Biochemist: The target is a HEAT repeat domain-containing protein from Ignavibacteria, possibly a single domain of it: MTKLILVLISLITFSTFAGNNKGDKVNDYAVASLIMGINSNNFGLRTSAAYMLGELKCEKGVIPLMRMLKSENREDARIVAALALFKIGNAKGIFAIKQAIKFDQSERVRRLCTNFYHAYSEKSTVIELLAHR

The starting antibody Fv, numbered sequentially along each chain, is: VH: DVQLKQSGSSLVQPSQSLSVTCTVSGFSLTSNAVHWVRQSPGKGLEWLGVIWSGGSTDYNAAFISRLSITKDNSKSQVFFKMNSLQARDTAIYYCARQTSGGDSRYLLAYWGQGTSVTVSS VL: DIQVTQTPSSLSASLGGKVTITCKTSQDLFNSVAWYQHKPGKGPRLLIHYASRLQPGIPSRFSGSGSGRDYSFSISNLEPEDIATYYCLQLFDEFTFGGGTKLEIK

Computed backbone of the complex, before any changes:
Amino acid sequence: MTKLILVLISLITFSTFAGNNKGDKVNDYAVASLIMGINSNNFGLRTSAAYMLGELKCEKGVIPLMRMLKSENREDARIVAALALFKIGNAKGIFAIKQAIKFDQSERVRRLCTNFYHAYSEKSTVIELLAHR
Amino acid sequence: DVQLKQSGSSLVQPSQSLSVTCTVSGFSLTSNAVHWVRQSPGKGLEWLGVIWSGGSTDYNAAFISRLSITKDNSKSQVFFKMNSLQARDTAIYYCARQTSGGDSRYLLAYWGQGTSVTVSS
Amino acid sequence: DIQVTQTPSSLSASLGGKVTITCKTSQDLFNSVAWYQHKPGKGPRLLIHYASRLQPGIPSRFSGSGSGRDYSFSISNLEPEDIATYYCLQLFDEFTFGGGTKLEIK
Repeated sequence: MTKLILVLISLITFSTFAGNNKGDKVNDYAVASLIMGINSNNFGLRTSAAYMLGELKCEKGVIPLMRMLKSENREDARIVAALALFKIGNAKGIFAIKQAIKFDQSERVRRLCTNFYHAYSEKSTVIELLAHR
Repeated sequence: DVQLKQSGSSLVQPSQSLSVTCTVSGFSLTSNAVHWVRQSPGKGLEWLGVIWSGGSTDYNAAFISRLSITKDNSKSQVFFKMNSLQARDTAIYYCARQTSGGDSRYLLAYWGQGTSVTVSS
Repeated sequence: DIQVTQTPSSLSASLGGKVTITCKTSQDLFNSVAWYQHKPGKGPRLLIHYASRLQPGIPSRFSGSGSGRDYSFSISNLEPEDIATYYCLQLFDEFTFGGGTKLEIK
């Protein structure tokens, strides 16, 4: 757990530093490591990787995160995936959140996904209103 | 090994109530949602409502005023009640299990045998 | 609300033949479509999920395809037991069934 957290923190710090240096191959390597992490057999690694993909707004994480939202047995893992998809804001991810509102077996997941979707929709509405001016 | 067994057919007079019991085996009601769907003669399948694993319910808006879905987790039974039946409510009523994991999590893959309900005039 | 338009409403075809049923929707479903077979006296039988994924135990002569707002379901090498009503189902934000397609075999 502690070693895993330190590795993820190092990857995020390294990715942020490399992004400031114009988003080169280093960013792609860090993203590839997070995608490997989300597919791990280790629960803590999967959820930490999912969280970081959301923080980085990583479009390449959308499909793995959608899979995680639909497949994880634990509701807390599905919530982490939904939060990450919300932060990324990709159309496929947002529709996956909307689907979870209606079909997730957990009331808590459905409620949190409702909050994520409403927050996303409200932000999009404000942007449209400002642009329409 | 997943099974949903429904109570038998009913003949119901107009304005009376329908009650159907769905007894499940091979899965737990504490971790699986159960849905109700009907098929009317000459019409399609129509979703009616769901009882979630935690006991909360959602109903089709067209039926919400006269539907009640409850359950007894210890008896593995789900109870469907619909009030104020009319001739248009003549249908086969089904309970169905929503899949709880994997890429099929949202699907209705396991269905009861159906309960034929006739509302006489 | 997502509109689901299933066509045709009925079909008549010969044994050994092929039929195709379509579902059109009012918005992109991102392949969140399933296909069911329904016979009198039995519960609906799930054939295909996620637009094209065949359920375990379902013969390969059943197939699904499509994306976006247009989805198709086909049965090849028609057999007598295929006499049934077939439904598409959208499971994106609600359970909405298509109107159904009644298949008869000559």

Structural biologist: All the structures and binding effects we discuss are computed rather than observed.

Biochemist: Is the H:Y106W variant predicted to be the better binder here?

Structural biologist: No, predicted far worse. H:Tyr106, in CDR-H3, lies against target Lys70, Gln99 and Phe103. With tryptophan there is no reliable pose, so I can only infer that the larger ring fits that space poorly.

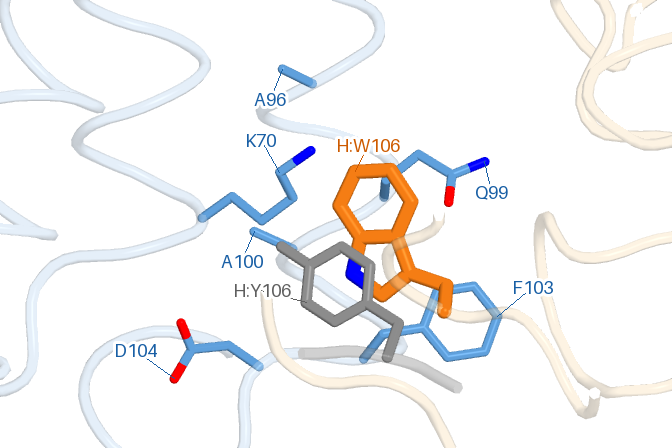
H:Y106W near target Lys70, Gln99 and Phe103, with the old side chain gray, the new one orange and target residues blue. Each close-up shows one of several predicted models, with close polar atoms joined by dashes; the text counts only contacts that most of the models share.

Biochemist: Should H:N32A/H:A33D/L:D93V go into the affinity-maturation round?

Structural biologist: No; it seems to undermine predicted binding severely. In CDR-H1, H:Asn32 grazes target Gln105 and the H:Ala33 backbone hydrogen-bonds to it. In CDR-L3, L:Asp93 forms a salt bridge with target Lys98, which valine cannot make. The variant has no dependable pose, and I can't single out one substitution.

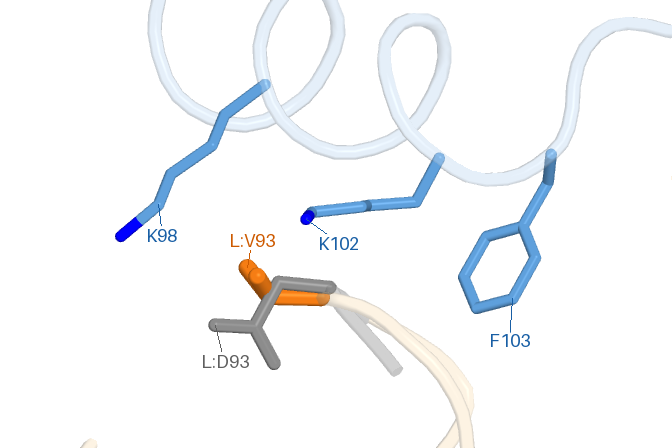
L:D93V overlaid on the earlier pose, near target Lys98, Lys102 and Phe103.

Biochemist: Before I put H:S56T/H:Y106F/L:D93Q on the order sheet, tell me: does it hurt binding?

Structural biologist: Yes, predicted binding suffers badly. H:Ser56, in CDR-H2, only brushes target Glu107 and Arg110. The other substitutions remove the hydroxyl of H:Tyr106 and the charge that pairs with target Lys98. Either loss could matter, but the changes come together and leave no trustworthy pose.

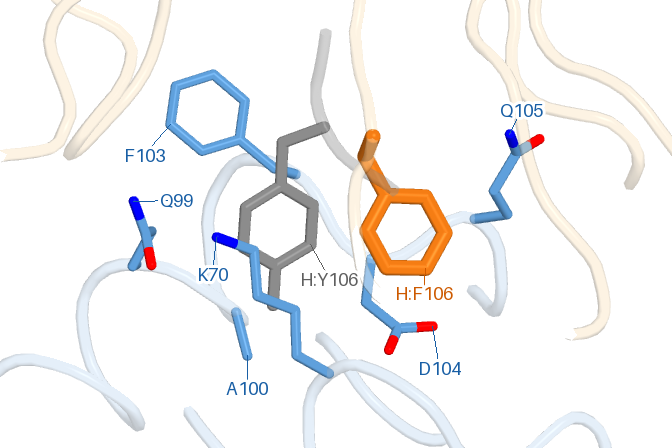
H:Y106F overlaid on the earlier pose, near target Lys70, Gln99 and Phe103.

Biochemist: Is H:R105D predicted to bind better?

Structural biologist: No, predicted far worse. H:Arg105, in CDR-H3, hydrogen-bonds to the backbone of target Lys70 and Glu72 and rests against Lys70 and Arg78. Aspartate might seem a better neighbor for Arg78, but it is short and cannot donate those bonds. No convincing pose emerges, suggesting that reach and hydrogen bonding outweigh the charge repulsion.

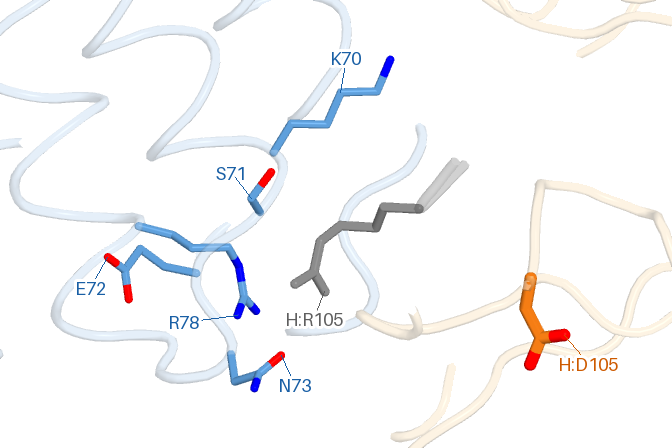
H:R105D overlaid on the earlier pose, near target Lys70, Glu72 and Arg78.

Biochemist: Should L:F95Y go into the maturation round?

Structural biologist: Yes; it seems to boost predicted binding greatly, making this the best design so far. At this CDR-L3 position, both rings sit against target Phe103. The added hydroxyl has no evident target partner, so the contacts don't explain the gain.

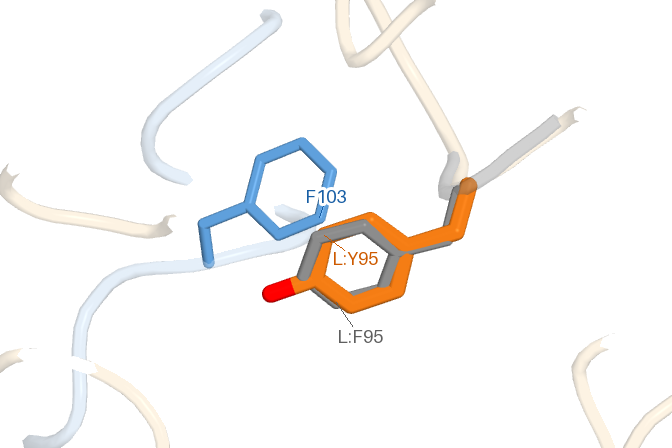
L:F95Y beside target Phe103.

Biochemist: Before I order H:Y106I on that background, does it hurt binding?

Structural biologist: Yes, the prediction is far worse, and the pose becomes uncertain. Isoleucine is hydrophobic, but short and branched. Since tryptophan also fares badly, the surface around target Lys70, Gln99 and Phe103 probably suits tyrosine's particular size and shape.

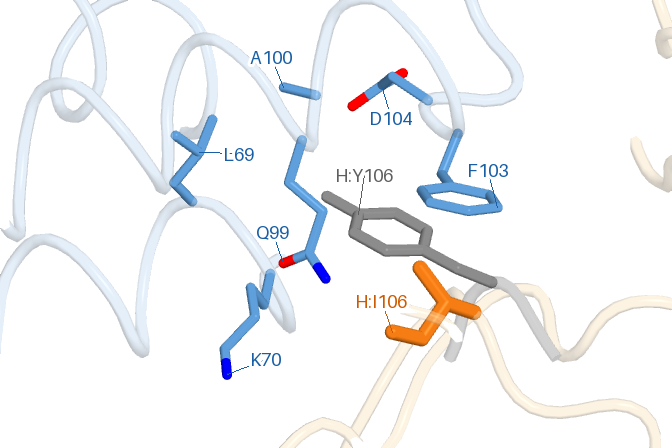
H:Y106I near target Lys70, Gln99 and Phe103.

Biochemist: Is L:L91P predicted to be the better binder?

Structural biologist: Yes, predicted better, so it joins L:F95Y in the best design so far. Proline keeps leucine's backbone hydrogen bond to target Gln99 and its contact with Phe103. L:Phe92 now reaches Gln99, while L:Ser32 loses its hydrogen bond to that residue. Proline may hold CDR-L3 in a favorable shape.

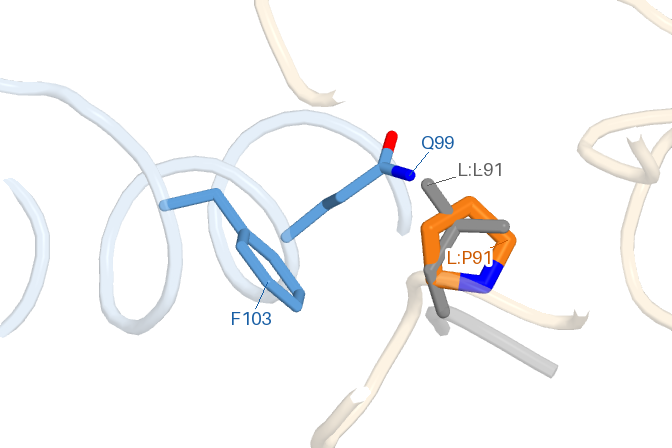
L:L91P beside target Gln99 and Phe103.

Biochemist: Should H:N32Y/H:T99S/H:D103Q go into the round?

Structural biologist: Yes; predicted binding improves, and all three carry into the best design so far. H:Tyr32 rests on target Gln105, which asparagine only skims. H:Ser99 loses threonine's backbone bond to Gln105, but H:Gln98 now bonds to it through its side chain. H:Gln103 trades aspartate's backbone bond to target Lys70 for packing against Arg67 and a hydrogen bond to Ser71.

H:Arg105 also gains bonds to target Asn73 and the Ser71 backbone, and stops packing against Arg78. The richer polar network may help, but this variant alone can't divide the credit.

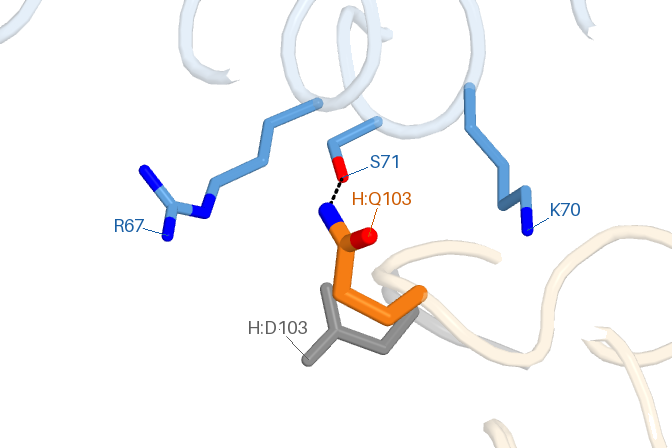
H:D103Q near target Arg67, Lys70 and Ser71.

Biochemist: Before L:F30Y goes on the order sheet, does it hurt binding?

Structural biologist: No, it's predicted to be essentially neutral, and L:Phe30 stays. Either ring at this CDR-L1 position lies against target Lys92 and Phe95, and the hydroxyl seems to add nothing.

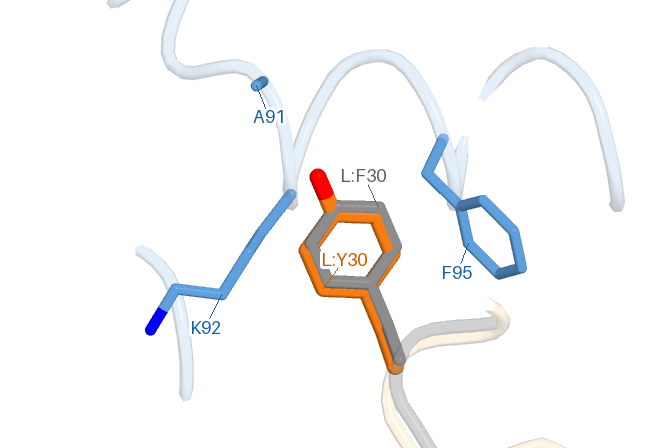
L:F30Y near target Ala91, Lys92 and Phe95.

Biochemist: Is L:Y95I predicted to bind better?

Structural biologist: No, predicted far worse. Isoleucine still touches target Phe103, but H:Gln103 loses target Arg67 and Ser71, and H:Arg105 loses its bond to Asn73. Tyrosine may therefore help seat the whole Fv, with effects reaching CDR-H3.

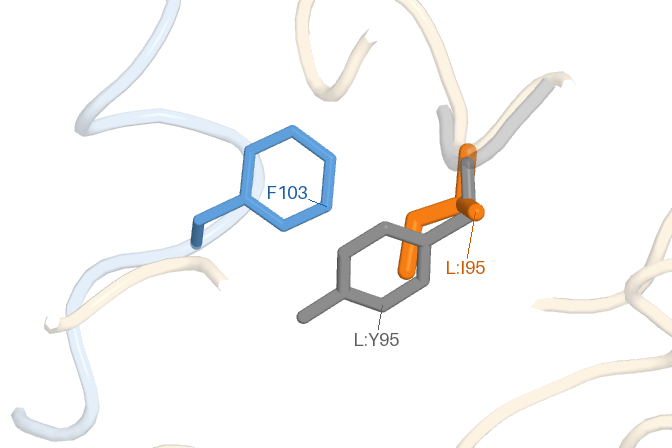
L:Y95I beside target Phe103.

Biochemist: Should H:R105Y/H:Y106Q/L:F92A go into the round?

Structural biologist: No; it seems to weaken predicted binding sharply. H:Tyr105 lies against target Lys70, Ala100 and Phe103 but makes none of arginine's hydrogen bonds. H:Gln106 keeps only Phe103, and L:Ala92 keeps target Phe95 while losing Lys98 and Gln99. H:Gln98 loses its bond to Gln105, and H:Gln103 its contacts.

L:Phe30 gains target Ala91 and L:Ser32 regains its bond to Gln99, apparently too little to compensate. The damage can't be assigned to one substitution.

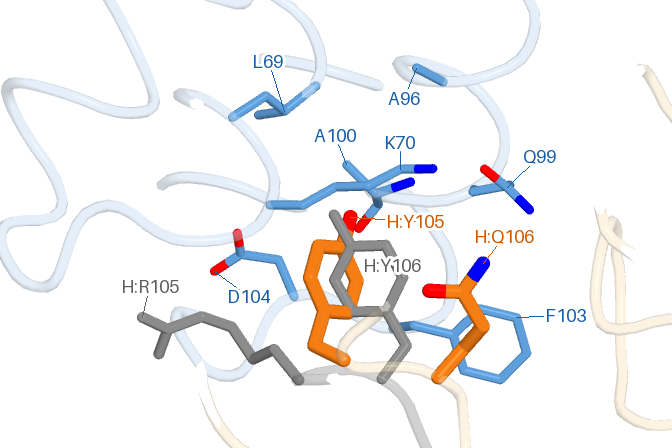
H:R105Y/H:Y106Q near target Lys70, Gln99, Ala100 and Phe103.

Biochemist: Before I order H:G102L, does it hurt binding?

Structural biologist: Yes, predicted binding suffers. H:Gly102 makes only glancing contact with target Lys70 and Ser71, whereas leucine presses against Ser71. That added contact doesn't explain the drop. Perhaps CDR-H3 needs glycine's flexibility, or a greasy side chain suits this polar spot poorly.

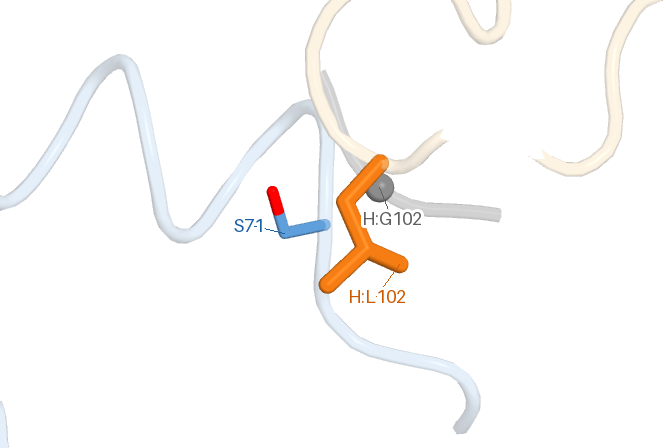
H:G102L beside target Ser71.

Biochemist: Is H:Y32S predicted to be the better binder?

Structural biologist: No, predicted worse. Serine hardly reaches target Gln105. H:Gln98 loses its side-chain bond to Gln105, and the backbones of H:Gln98 and H:Ser99 bond there instead. H:Arg105 loses its bonds to target Ser71 and Asn73 and settles back against Arg78. This partly restores the earlier arrangement, suggesting that H:Tyr32 contributes to the gain from H:N32Y/H:T99S/H:D103Q.

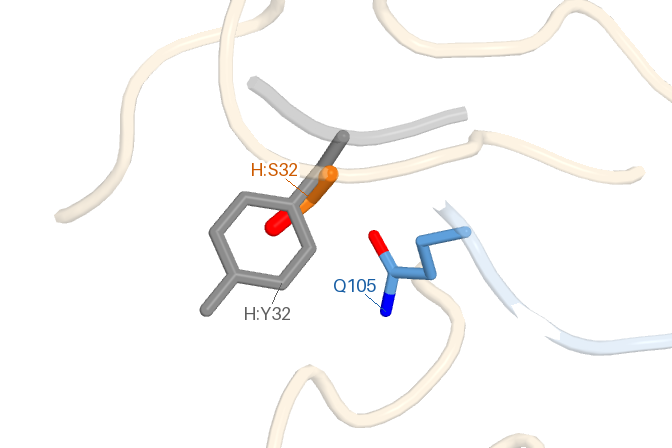
H:Y32S beside target Gln105.

Biochemist: Should H:W52E/L:L29V/L:E94P go into the round?

Structural biologist: No; predicted binding falls steeply. H:Trp52, in CDR-H2, covers target Phe103 and Arg110. L:Leu29 touches target Phe95, and L:Glu94 just grazes Phe103. Glutamate could in principle pair with Arg110, but it gives up a broad aromatic face. With three changes and no credible pose, that is only one possible cause.

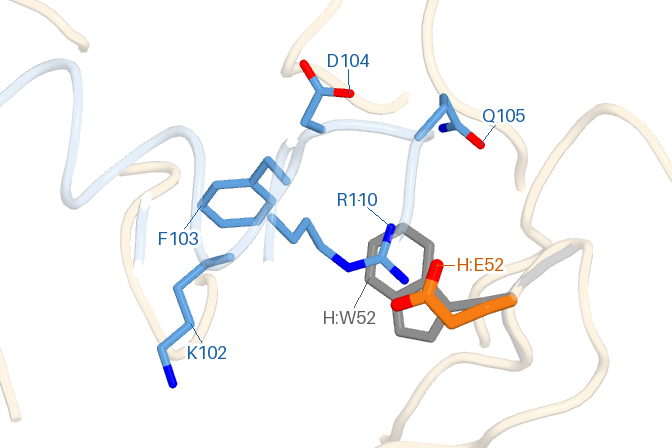
H:W52E overlaid on the earlier pose, near target Lys102, Phe103 and Arg110.

Biochemist: Which design comes out best overall?

Structural biologist: The one carrying H:N32Y/H:T99S/H:D103Q and L:L91P/L:F95Y. It is predicted to bind far better than the start, with a confidently modelled interface: VH: DVQLKQSGSSLVQPSQSLSVTCTVSGFSLTSYAVHWVRQSPGKGLEWLGVIWSGGSTDYNAAFISRLSITKDNSKSQVFFKMNSLQARDTAIYYCARQSSGGQSRYLLAYWGQGTSVTVSS VL: DIQVTQTPSSLSASLGGKVTITCKTSQDLFNSVAWYQHKPGKGPRLLIHYASRLQPGIPSRFSGSGSGRDYSFSISNLEPEDIATYYCLQPFDEYTFGGGTKLEIK

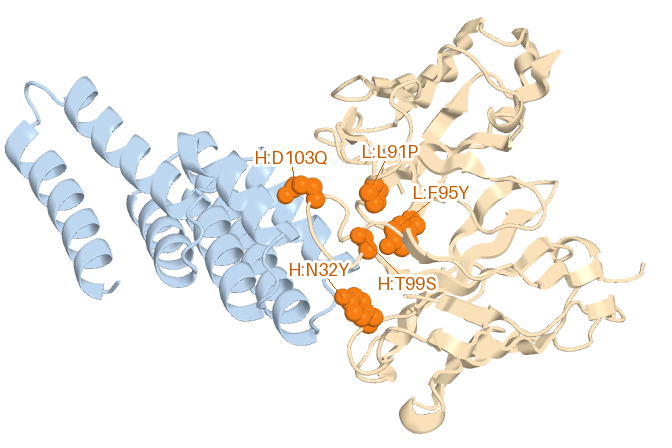
The final complex, with the target pale blue, the binder pale orange and side chains that differ from the start as orange spheres.

Biochemist: What does this target want from a binder?

Structural biologist: The predictions favor rings around its helical Phe103: H:Trp52, H:Tyr106, L:Pro91 and L:Tyr95. Tyrosine is preferred at H:106 and L:95. Target Phe95 is covered by L:Leu29, L:Phe30, L:Ser32 and L:Phe92, with tyrosine tolerated at L:30.

At the polar edges, they favor H:Tyr32 against target Gln105, supported by hydrogen bonds from H:Gln98 and the H:Ala33 backbone. The stretch from target Lys70 to Asn73 suits a long hydrogen-bond donor, H:Arg105, with H:Gln103 alongside.

They disfavor isoleucine at H:106 or L:95, tryptophan at H:106, aspartate at H:105, leucine at H:102 and serine at H:32. Keeping H:Trp52, L:Phe92 and L:Asp93 also looks prudent, though those change only in combinations, so their individual importance remains uncertain.